Mutations in a minibinder against a Leptospirillum DUF5004 protein

The target was the DUF5004 domain-containing protein from Leptospirillum.

Target sequence: MIFRNRLKVKKPDFIHLSKTVVCATSLLMMIGFAACSDTVELTPAQKELYSSWKIADKVRLAYRSKDTDSLLGLVSPDLTKEWDLQKKLESLFLGMARTGLHLEMDSGVWDPETGTVIYKAHWTFVGMITQGSPKLFKTGECRIWVRLPQNNGKASIQKIVGDNFFLISLPKKKMVGGGGL

Starting binder sequence: SKKLYKKFMKKMLEKAKKILRKAAKENPGFPEPDIVAANVQKFAKKYNLSKKDAEKLLALAYDFVMELKKKKK

Structure prediction before any mutation:
């Protein structure tokens, strides 16, 4: 789904060109020559889409491996501190034998005010509690603000509003096997 | 009514079990939790299930698949 959504970002540029019908034939020739003479690169919007796809995959892999450091590397240092994220993730992973998170993000919307792409996301968490067979199942929806990579940087999550998949906590009561939450 | 809801959820549970059994055949890493999560999320979207219903079906279907694996049929 992510790959199909990223392709739709190309349309707005072409729509503006179509307003000049008289120049359409000449413009197509000029676009053709420019495409042949220039090295084809991803547009800024396409680069943004690839960054969001990498985030969803990195979250999945980090939860699969219970890799706290990889998850810390996906968020800004301010959020790591605000959420006390390292302690919360270590507590979760210590209490879980196995974890997994499936994260889907839409194509996103550019926000020039904050210099971020805002994604709508839907996620599902499955976890096995370390003692016996109790299980934790959660779903959620949220919006995710992502600062795009610059120079040597990586995409970094700046804000989450809604159900925060970084802040999943163990249930307060012991679970008996066979039941859901 | 409660009786109709129970019939619906029983039907949905059988569909969820079929999807998870198919995933188990097709994915060498099954039952990795993220693979289970992805399949249940897709299933819930297909049938427009509420969050509560999807979580309940996930719990029941996951327990069924794990019990089959333990029995080693």
């Amino acid at each position: 789904m992510i790959f199909r959504n990223r392709l739709k970002v190309k349309k707005p540029d072409f729509i503006h060109l179509s307003k000049t019908v008289v120049c359409a034939t000449s413009l197509l020739m000029m676009i053709g020559f420019a495409a042949c003479s220039d090295t084809v690169e991803l547009t800024p919007a396409q680069k943004e889409l690839y960054s969001s796809w990498k985030i969803a995959d990195k979250v999945r892999l980090a939860y699969r491996s219970k890799d706290t450091d990889s998850l810390l590397g996906l968020v800004s240092p301010d959020l790591t501190k605000e959420w006390d994220l390292q302690k919360k993730l270590e507590s979760l992973f210590l209490g879980m034998a196995r974890t997994g998170l499936h994260l889907e993000m839409d194509s996103g919307v550019w926000d020039p005010e904050t210099g971020t792409v805002i994604y709508k996301a839907h996620w599902t968490f499955v976890g096995m509690i370390t003692q016996g067979s109790p299980k934790l199942f959660k779903t959620g929806e949220c919006r995710i603000w992502v600062r795009l990579p610059q120079n040597n940087g990586k995409a970094s999550i700046q804000k989450i509003v809604g159900d925060n998949f970084f802040l999943i906590s163990l249930p307060k009561k012991k679970m008996v096997g066979g039941g859901g939450l | 009514s409660k009786k109709l809801y129970k019939k619906f959820m029983k039907k949905m549970l059988e569909k969820a079990k079929k999807i998870l059994r198919k995933a188990a055949k097709e994915n060498p890493g099954f039952p990795e939790p993220d693979i289970v999560a992805a399949n249940v999320q897709k299933f819930a979207k297909k049938y427009n299930l509420s969050k509560k219903d999807a979580e309940k079906l996930l719990a029941l279907a996951y327990d069924f698949v794990m019990e089959l694996k333990k029995k080693k049929k």

All structures and outcomes described here were computed, and none was checked by experiment.

The A37->L + Y62->W variant was predicted to be a far weaker binder than the starting design, which remained the current lead. Originally, A37 in the binder's second helix lay against target T124, and Y62 in its third helix against target F137. Both mutations added bulk, but the variant could not be placed reliably on the target, and this design alone could not apportion the loss.

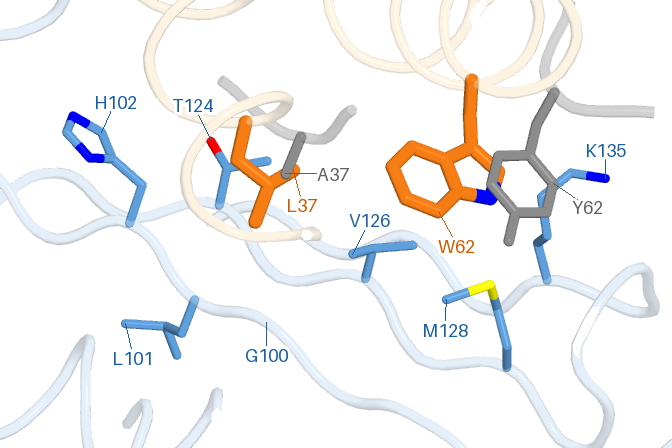
A37->L + Y62->W, with old side chains in gray, new ones in orange, and target residues including T124, V126 and M128 in blue. Dashes in these pictures mark polar contacts in a single prediction; the description keeps to bonds found in a majority of the models.

The modelled D63->S complex was about as tight as that of the current lead, and the mutation was not kept. Neither side chain at this third-helix position engaged the target steadily. A new contact between binder K51 and target T139 brought no evident benefit.

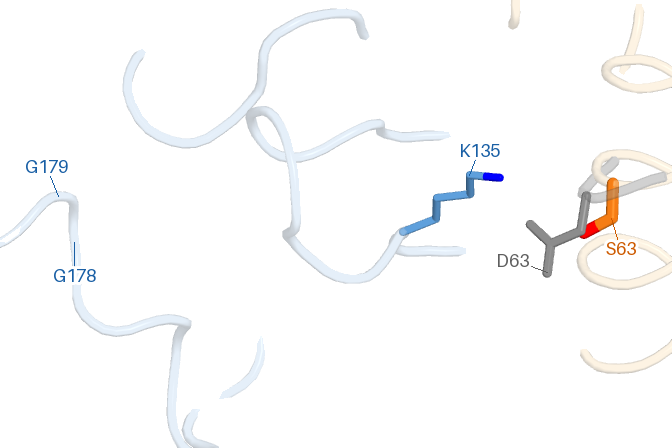
D63->S with target K135, G178 and G179.

The E32->D + Q41->M design was computed to be a much worse binder, with no dependable placement. In the current lead, loop residue E32 touched target R64 and formed a salt bridge with R98. Binder Q41, in the second helix, lay against target strand residues H102, H122, W123 and T124, hydrogen bonding to H122 and T124. Either shortening the acid or removing the amide could have been costly.

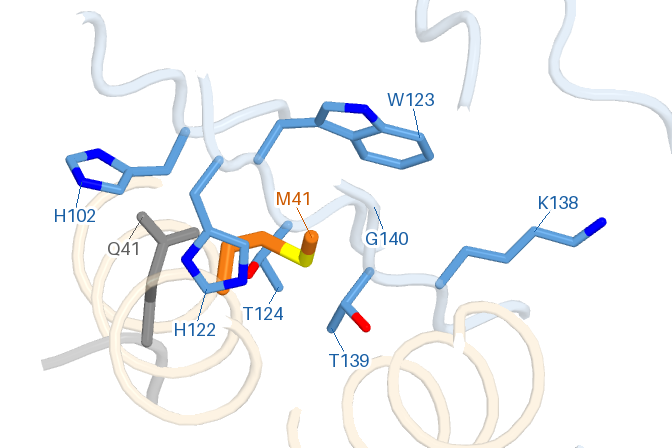
Q41->M, overlaid on the earlier binding pose, with target H102, H122, W123 and T124.

Applied to the current lead, E32->Y + P33->Y strongly disfavored predicted binding. Binder P33, at the start of the second helix, had nestled against target R98, T99 and V126. The variant had no well-defined binding mode; its aromatic rings may have fitted poorly, and the charge that paired with target R98 was gone.

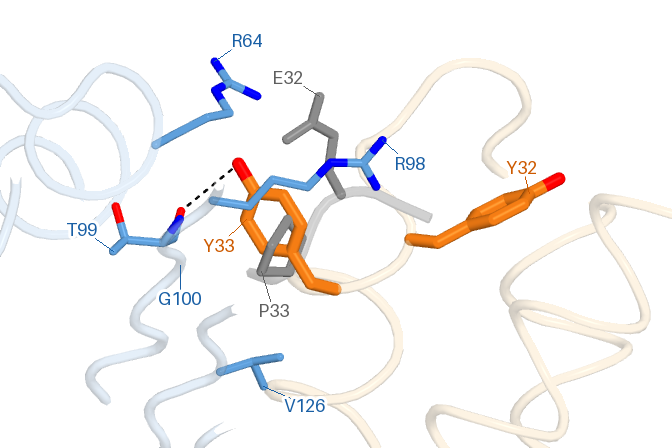
E32->Y + P33->Y with target R64, R98, T99 and V126.

When D34->L was introduced, the predicted complex was far weaker and its geometry uncertain. Binder D34, in the second helix, had touched target G100 and formed salt bridges with the helical residues R60 and R64. Leucine cannot pair with arginine in this way, which probably explained the loss.

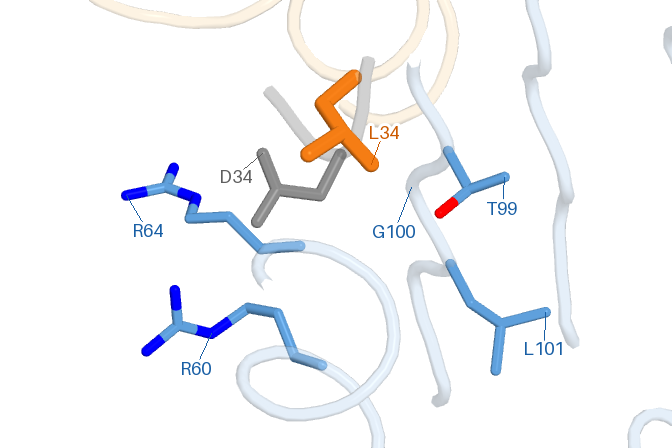
D34->L, overlaid on the earlier binding pose, with target R60, R64 and G100.

The Y62->W variant was a stronger binder in the prediction and became the current lead. Whereas tyrosine had touched only target F137, tryptophan also reached M128 and K135, suggesting that its larger ring covered more nonpolar surface. The gain came despite binder K69 approaching the similarly charged target R98. It also pointed to A37->L as the harmful mutation in the first design.

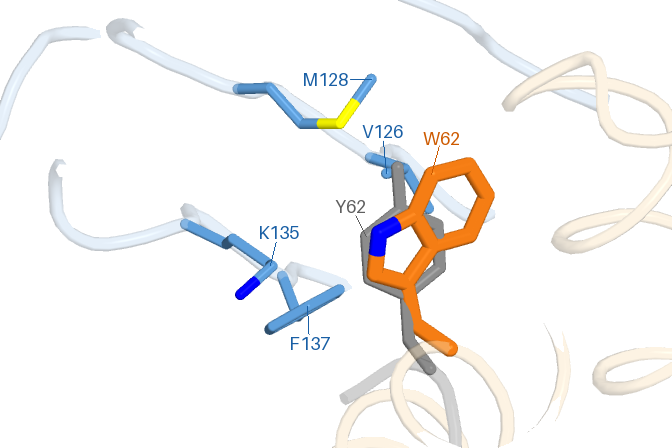
Y62->W with target V126, M128, K135 and F137.

The K18->P variant was modelled to bind more tightly still, and the mutation was carried forward with W62. Neither residue at this first-helix position made lasting contact with the target. Elsewhere, binder L58 gained contact with target T124, binder K69 left the vicinity of target R98, and binder D34 lost its salt bridge to target R60. Proline often disturbs a helix, so an indirect adjustment was plausible, but the contacts gave no clear cause.

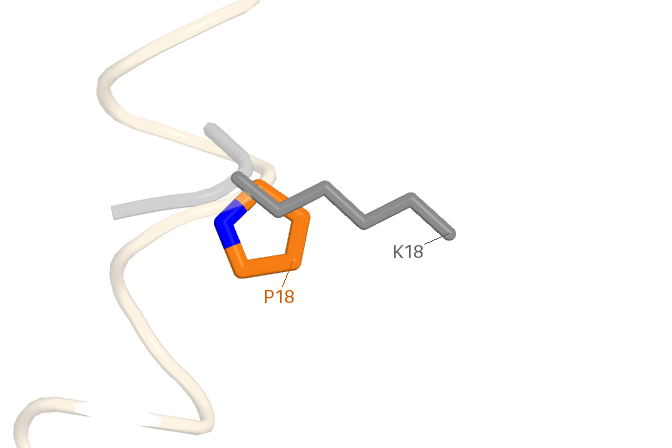
K18->P, with no target residue near enough to be shown.

The K45->R + Y47->K design was expected to be a better binder and became the current lead. In the second helix, R45 kept the lysine's salt bridge to target E104 while also resting against and hydrogen bonding to H122. Position 47 had no stable target contact before or after. Binder E32 lost contact with target R64, and binder Q41 lost a hydrogen bond to target E104. Arginine's broad guanidinium group offered a plausible explanation for the gain, although neither mutation was tested alone.

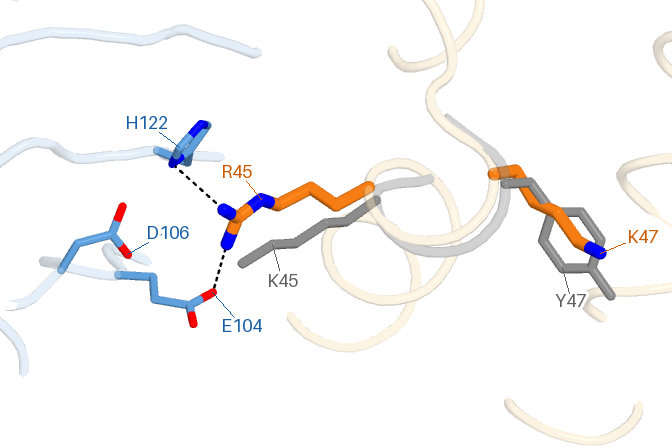
K45->R + Y47->K with target E104, D106 and H122.

In the current lead, P33->E greatly disfavored computed binding. The glutamate formed a salt bridge with target R98 but lacked proline's contact with T99, and neighboring binder D34 no longer lay against target R60 and G100. An added charge pair apparently could not replace the close fit around proline.

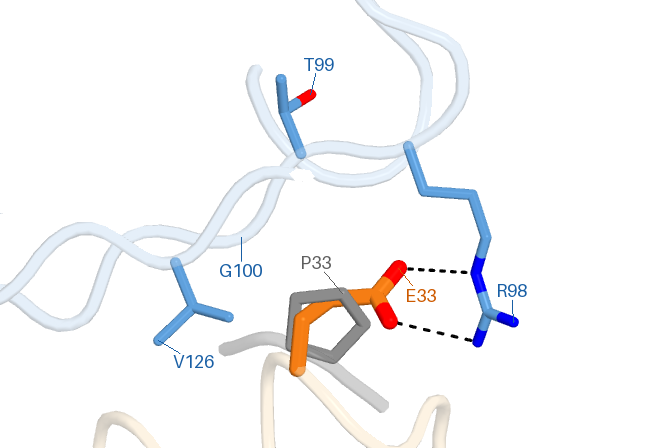
P33->E, with the earlier binder overlaid on the new pose, beside target R98, T99, G100 and V126.

With Q41->M + A59->L, the modelled complex was much weaker. Methionine touched target T124 and T139 but lost glutamine's hydrogen bonds and its contacts with H102, H122 and W123. In the third helix, L59 retained alanine's contact with target F137 and added K135, while binder K51 lost its salt bridge to target D163. The missing hydrogen bonds were a likely cost, but Q41->M was never examined alone.

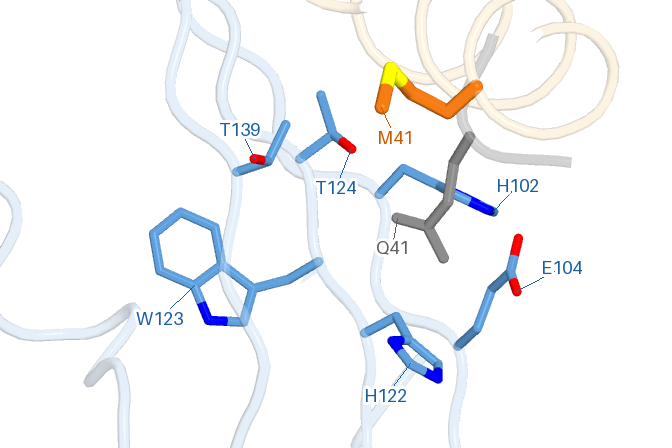
Q41->M with target H102, H122, T124 and T139.

The M9->V variant was predicted to be a weaker binder. This first-helix position had no persistent target contact in either form, and a regained contact between binder E32 and target R64 did not explain the result. Valine, shorter and less suited to helices, may have supported the binder's fold less well.

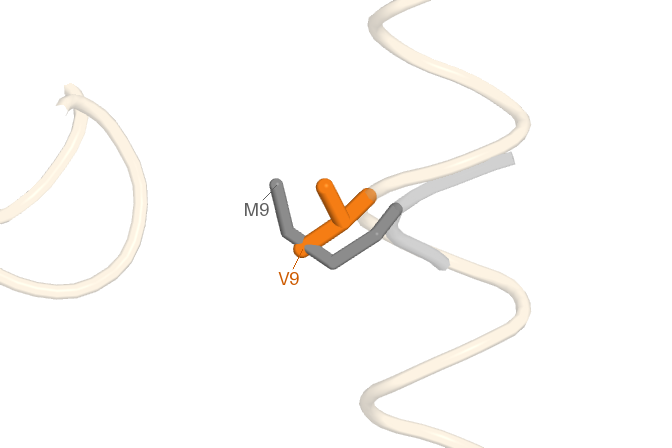
M9->V, with no target residue within drawing range.

The D34->L + A59->S variant was computed to bind far less tightly and could not be positioned with confidence. It removed the acid paired with target R64 and put a polar group where alanine had met target F137. Given its earlier effect alone, D34->L was probably sufficient for the loss; the serine's contribution remained unknown.

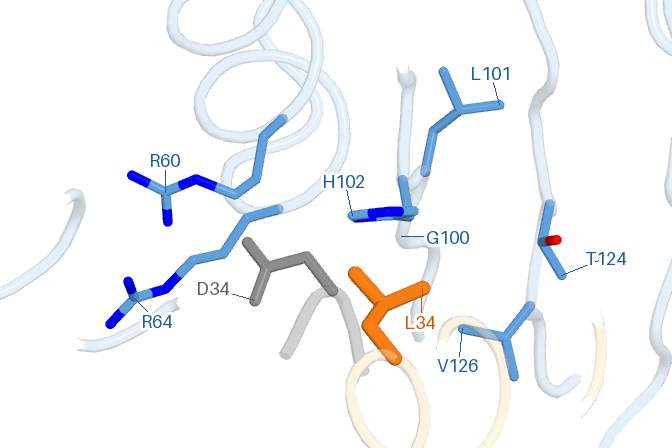
D34->L with target R60, R64 and G100.

Against this target, P33->D + Q41->H gave a much worse predicted binder. The mutations replaced the proline beside target R98, T99 and V126 and the amide bonded to target H122 and T124. Without a reliable model of the complex, the new contacts could not be assessed.

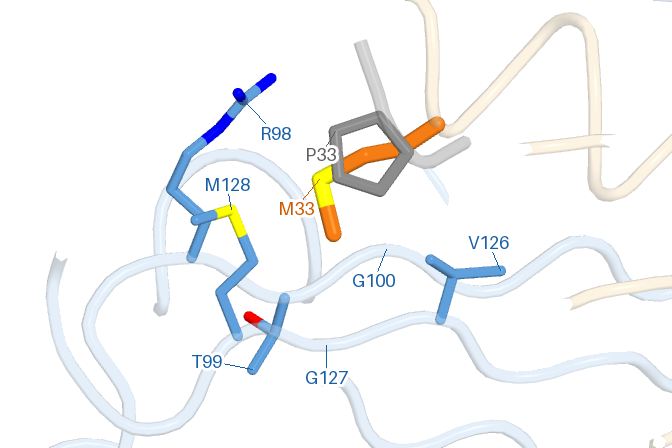
P33->M with target R98, T99, V126 and G127.

That double mutation followed a design carrying P33->M alone, which also strongly disfavored predicted binding. Methionine kept proline's target partners and added G127, yet the binder shifted, its E32 lost the salt bridge to target R98, and its D34 drew away from target R60 and G100. As with glutamate, replacing the compact ring seemed to unsettle neighboring interactions.

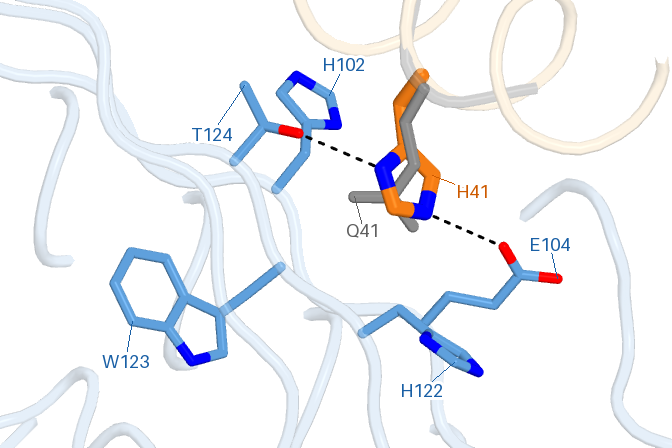
Q41->H, from P33->D + Q41->H, with target H102, E104, H122 and T124.

When A37->L + Q41->H was introduced, the computed complex was far weaker. L37 still touched target T124, but H41 retained only a hydrogen bond to that residue. The binder shifted, separating its D34 from target G100 and its L58 from target V126, although its E32 gained a salt bridge to target R64. Leucine may have been too large for the space that alanine occupied.

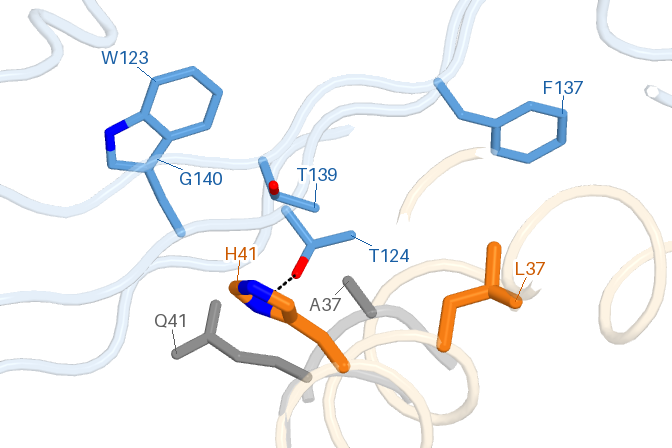
A37->L + Q41->H, with the earlier binder overlaid on the new pose, beside target W123, T124, F137 and T139.

The K51->G variant was expected to be a weaker binder. This third-helix position exchanged a salt bridge to target D163 for a backbone hydrogen bond to T139. Despite some added contacts elsewhere, binder R45 lost its salt bridge to target E104, and binder Q41 its bond to the backbone of target H122. Lost charge pairing and glycine's flexibility could both have contributed.

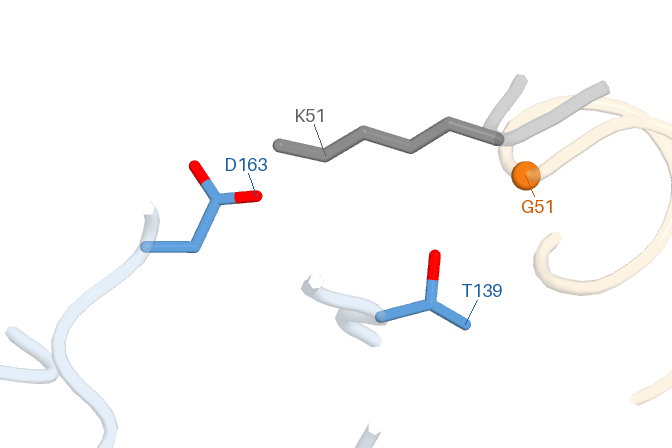
K51->G with target T139 and D163.

The modelled Q41->H complex was about as tight as that of the current lead, which kept its glutamine. Histidine stayed against target H102, H122, W123 and T124 and hydrogen bonded to E104 and T124, apparently offsetting the lost bonds to the target backbone. This tolerance implicated P33->D and A37->L in the earlier losses with H41.

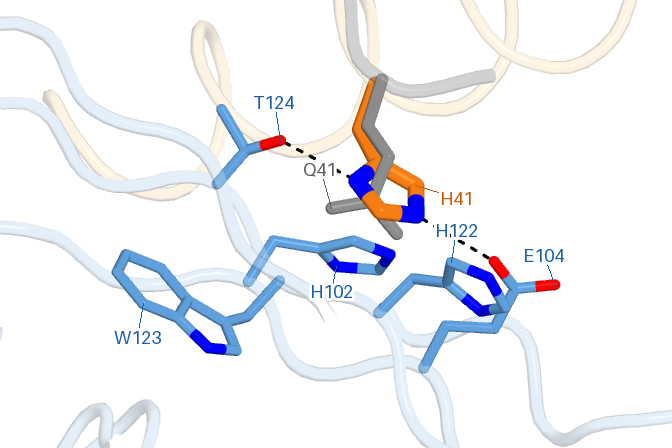
Q41->H with target H102, E104, H122, W123 and T124.

The P33->L + Q41->H design was predicted to be a far worse binder. H41 made the same contacts as it had alone, pointing to leucine as the cause. L33 kept proline's partners and reached target G100, but binder D34 lost its fit against target R60 and G100, and binder A37 parted from target T124.

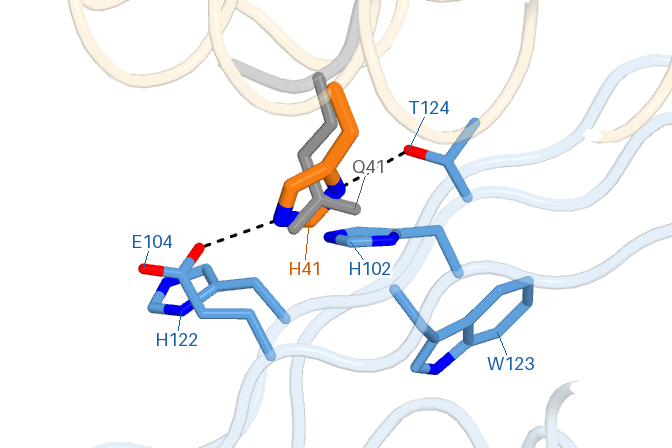
Q41->H, from P33->L + Q41->H, with target H102, E104, H122 and T124.

The best design overall carried K18->P + K45->R + Y47->K + Y62->W. It was predicted to bind far better than the starting design, with a confidently modelled interface.

Final binder sequence: SKKLYKKFMKKMLEKAKPILRKAAKENPGFPEPDIVAANVQKFARKKNLSKKDAEKLLALAWDFVMELKKKKK

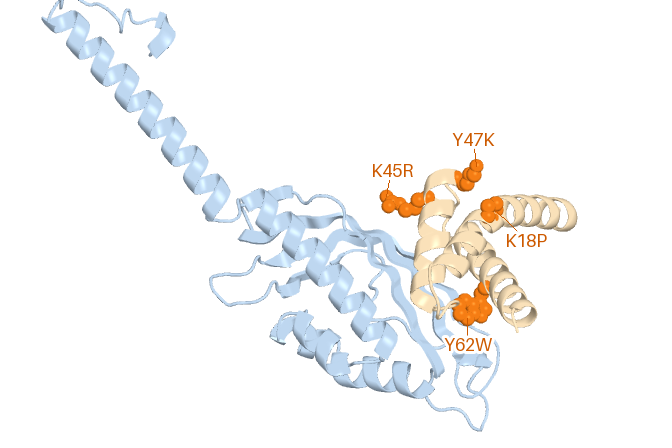
The whole final complex, with the target in pale blue, the binder in pale orange and the mutated side chains as orange spheres.

The predictions favored a binder that presented its second and third helices to the target's strands. They preferred proline at binder position 33, against target R98, T99 and V126, flanked by acidic E32 and D34 facing target R98 and R64. Position 37 appeared to need a small side chain against target T124, and position 41 a hydrogen-bonding one, either glutamine or histidine. Basic residues at binder positions 45 and 51 complemented target E104 and D163. Tryptophan was preferred at position 62, where it joined binder L58 and A59 around target F137. Away from the interface, the predictions favored proline at position 18 and methionine at position 9, for uncertain reasons. They argued against replacing P33, removing the charge of D34 or K51, adding bulk at position 37 and, less certainly, making position 41 nonpolar.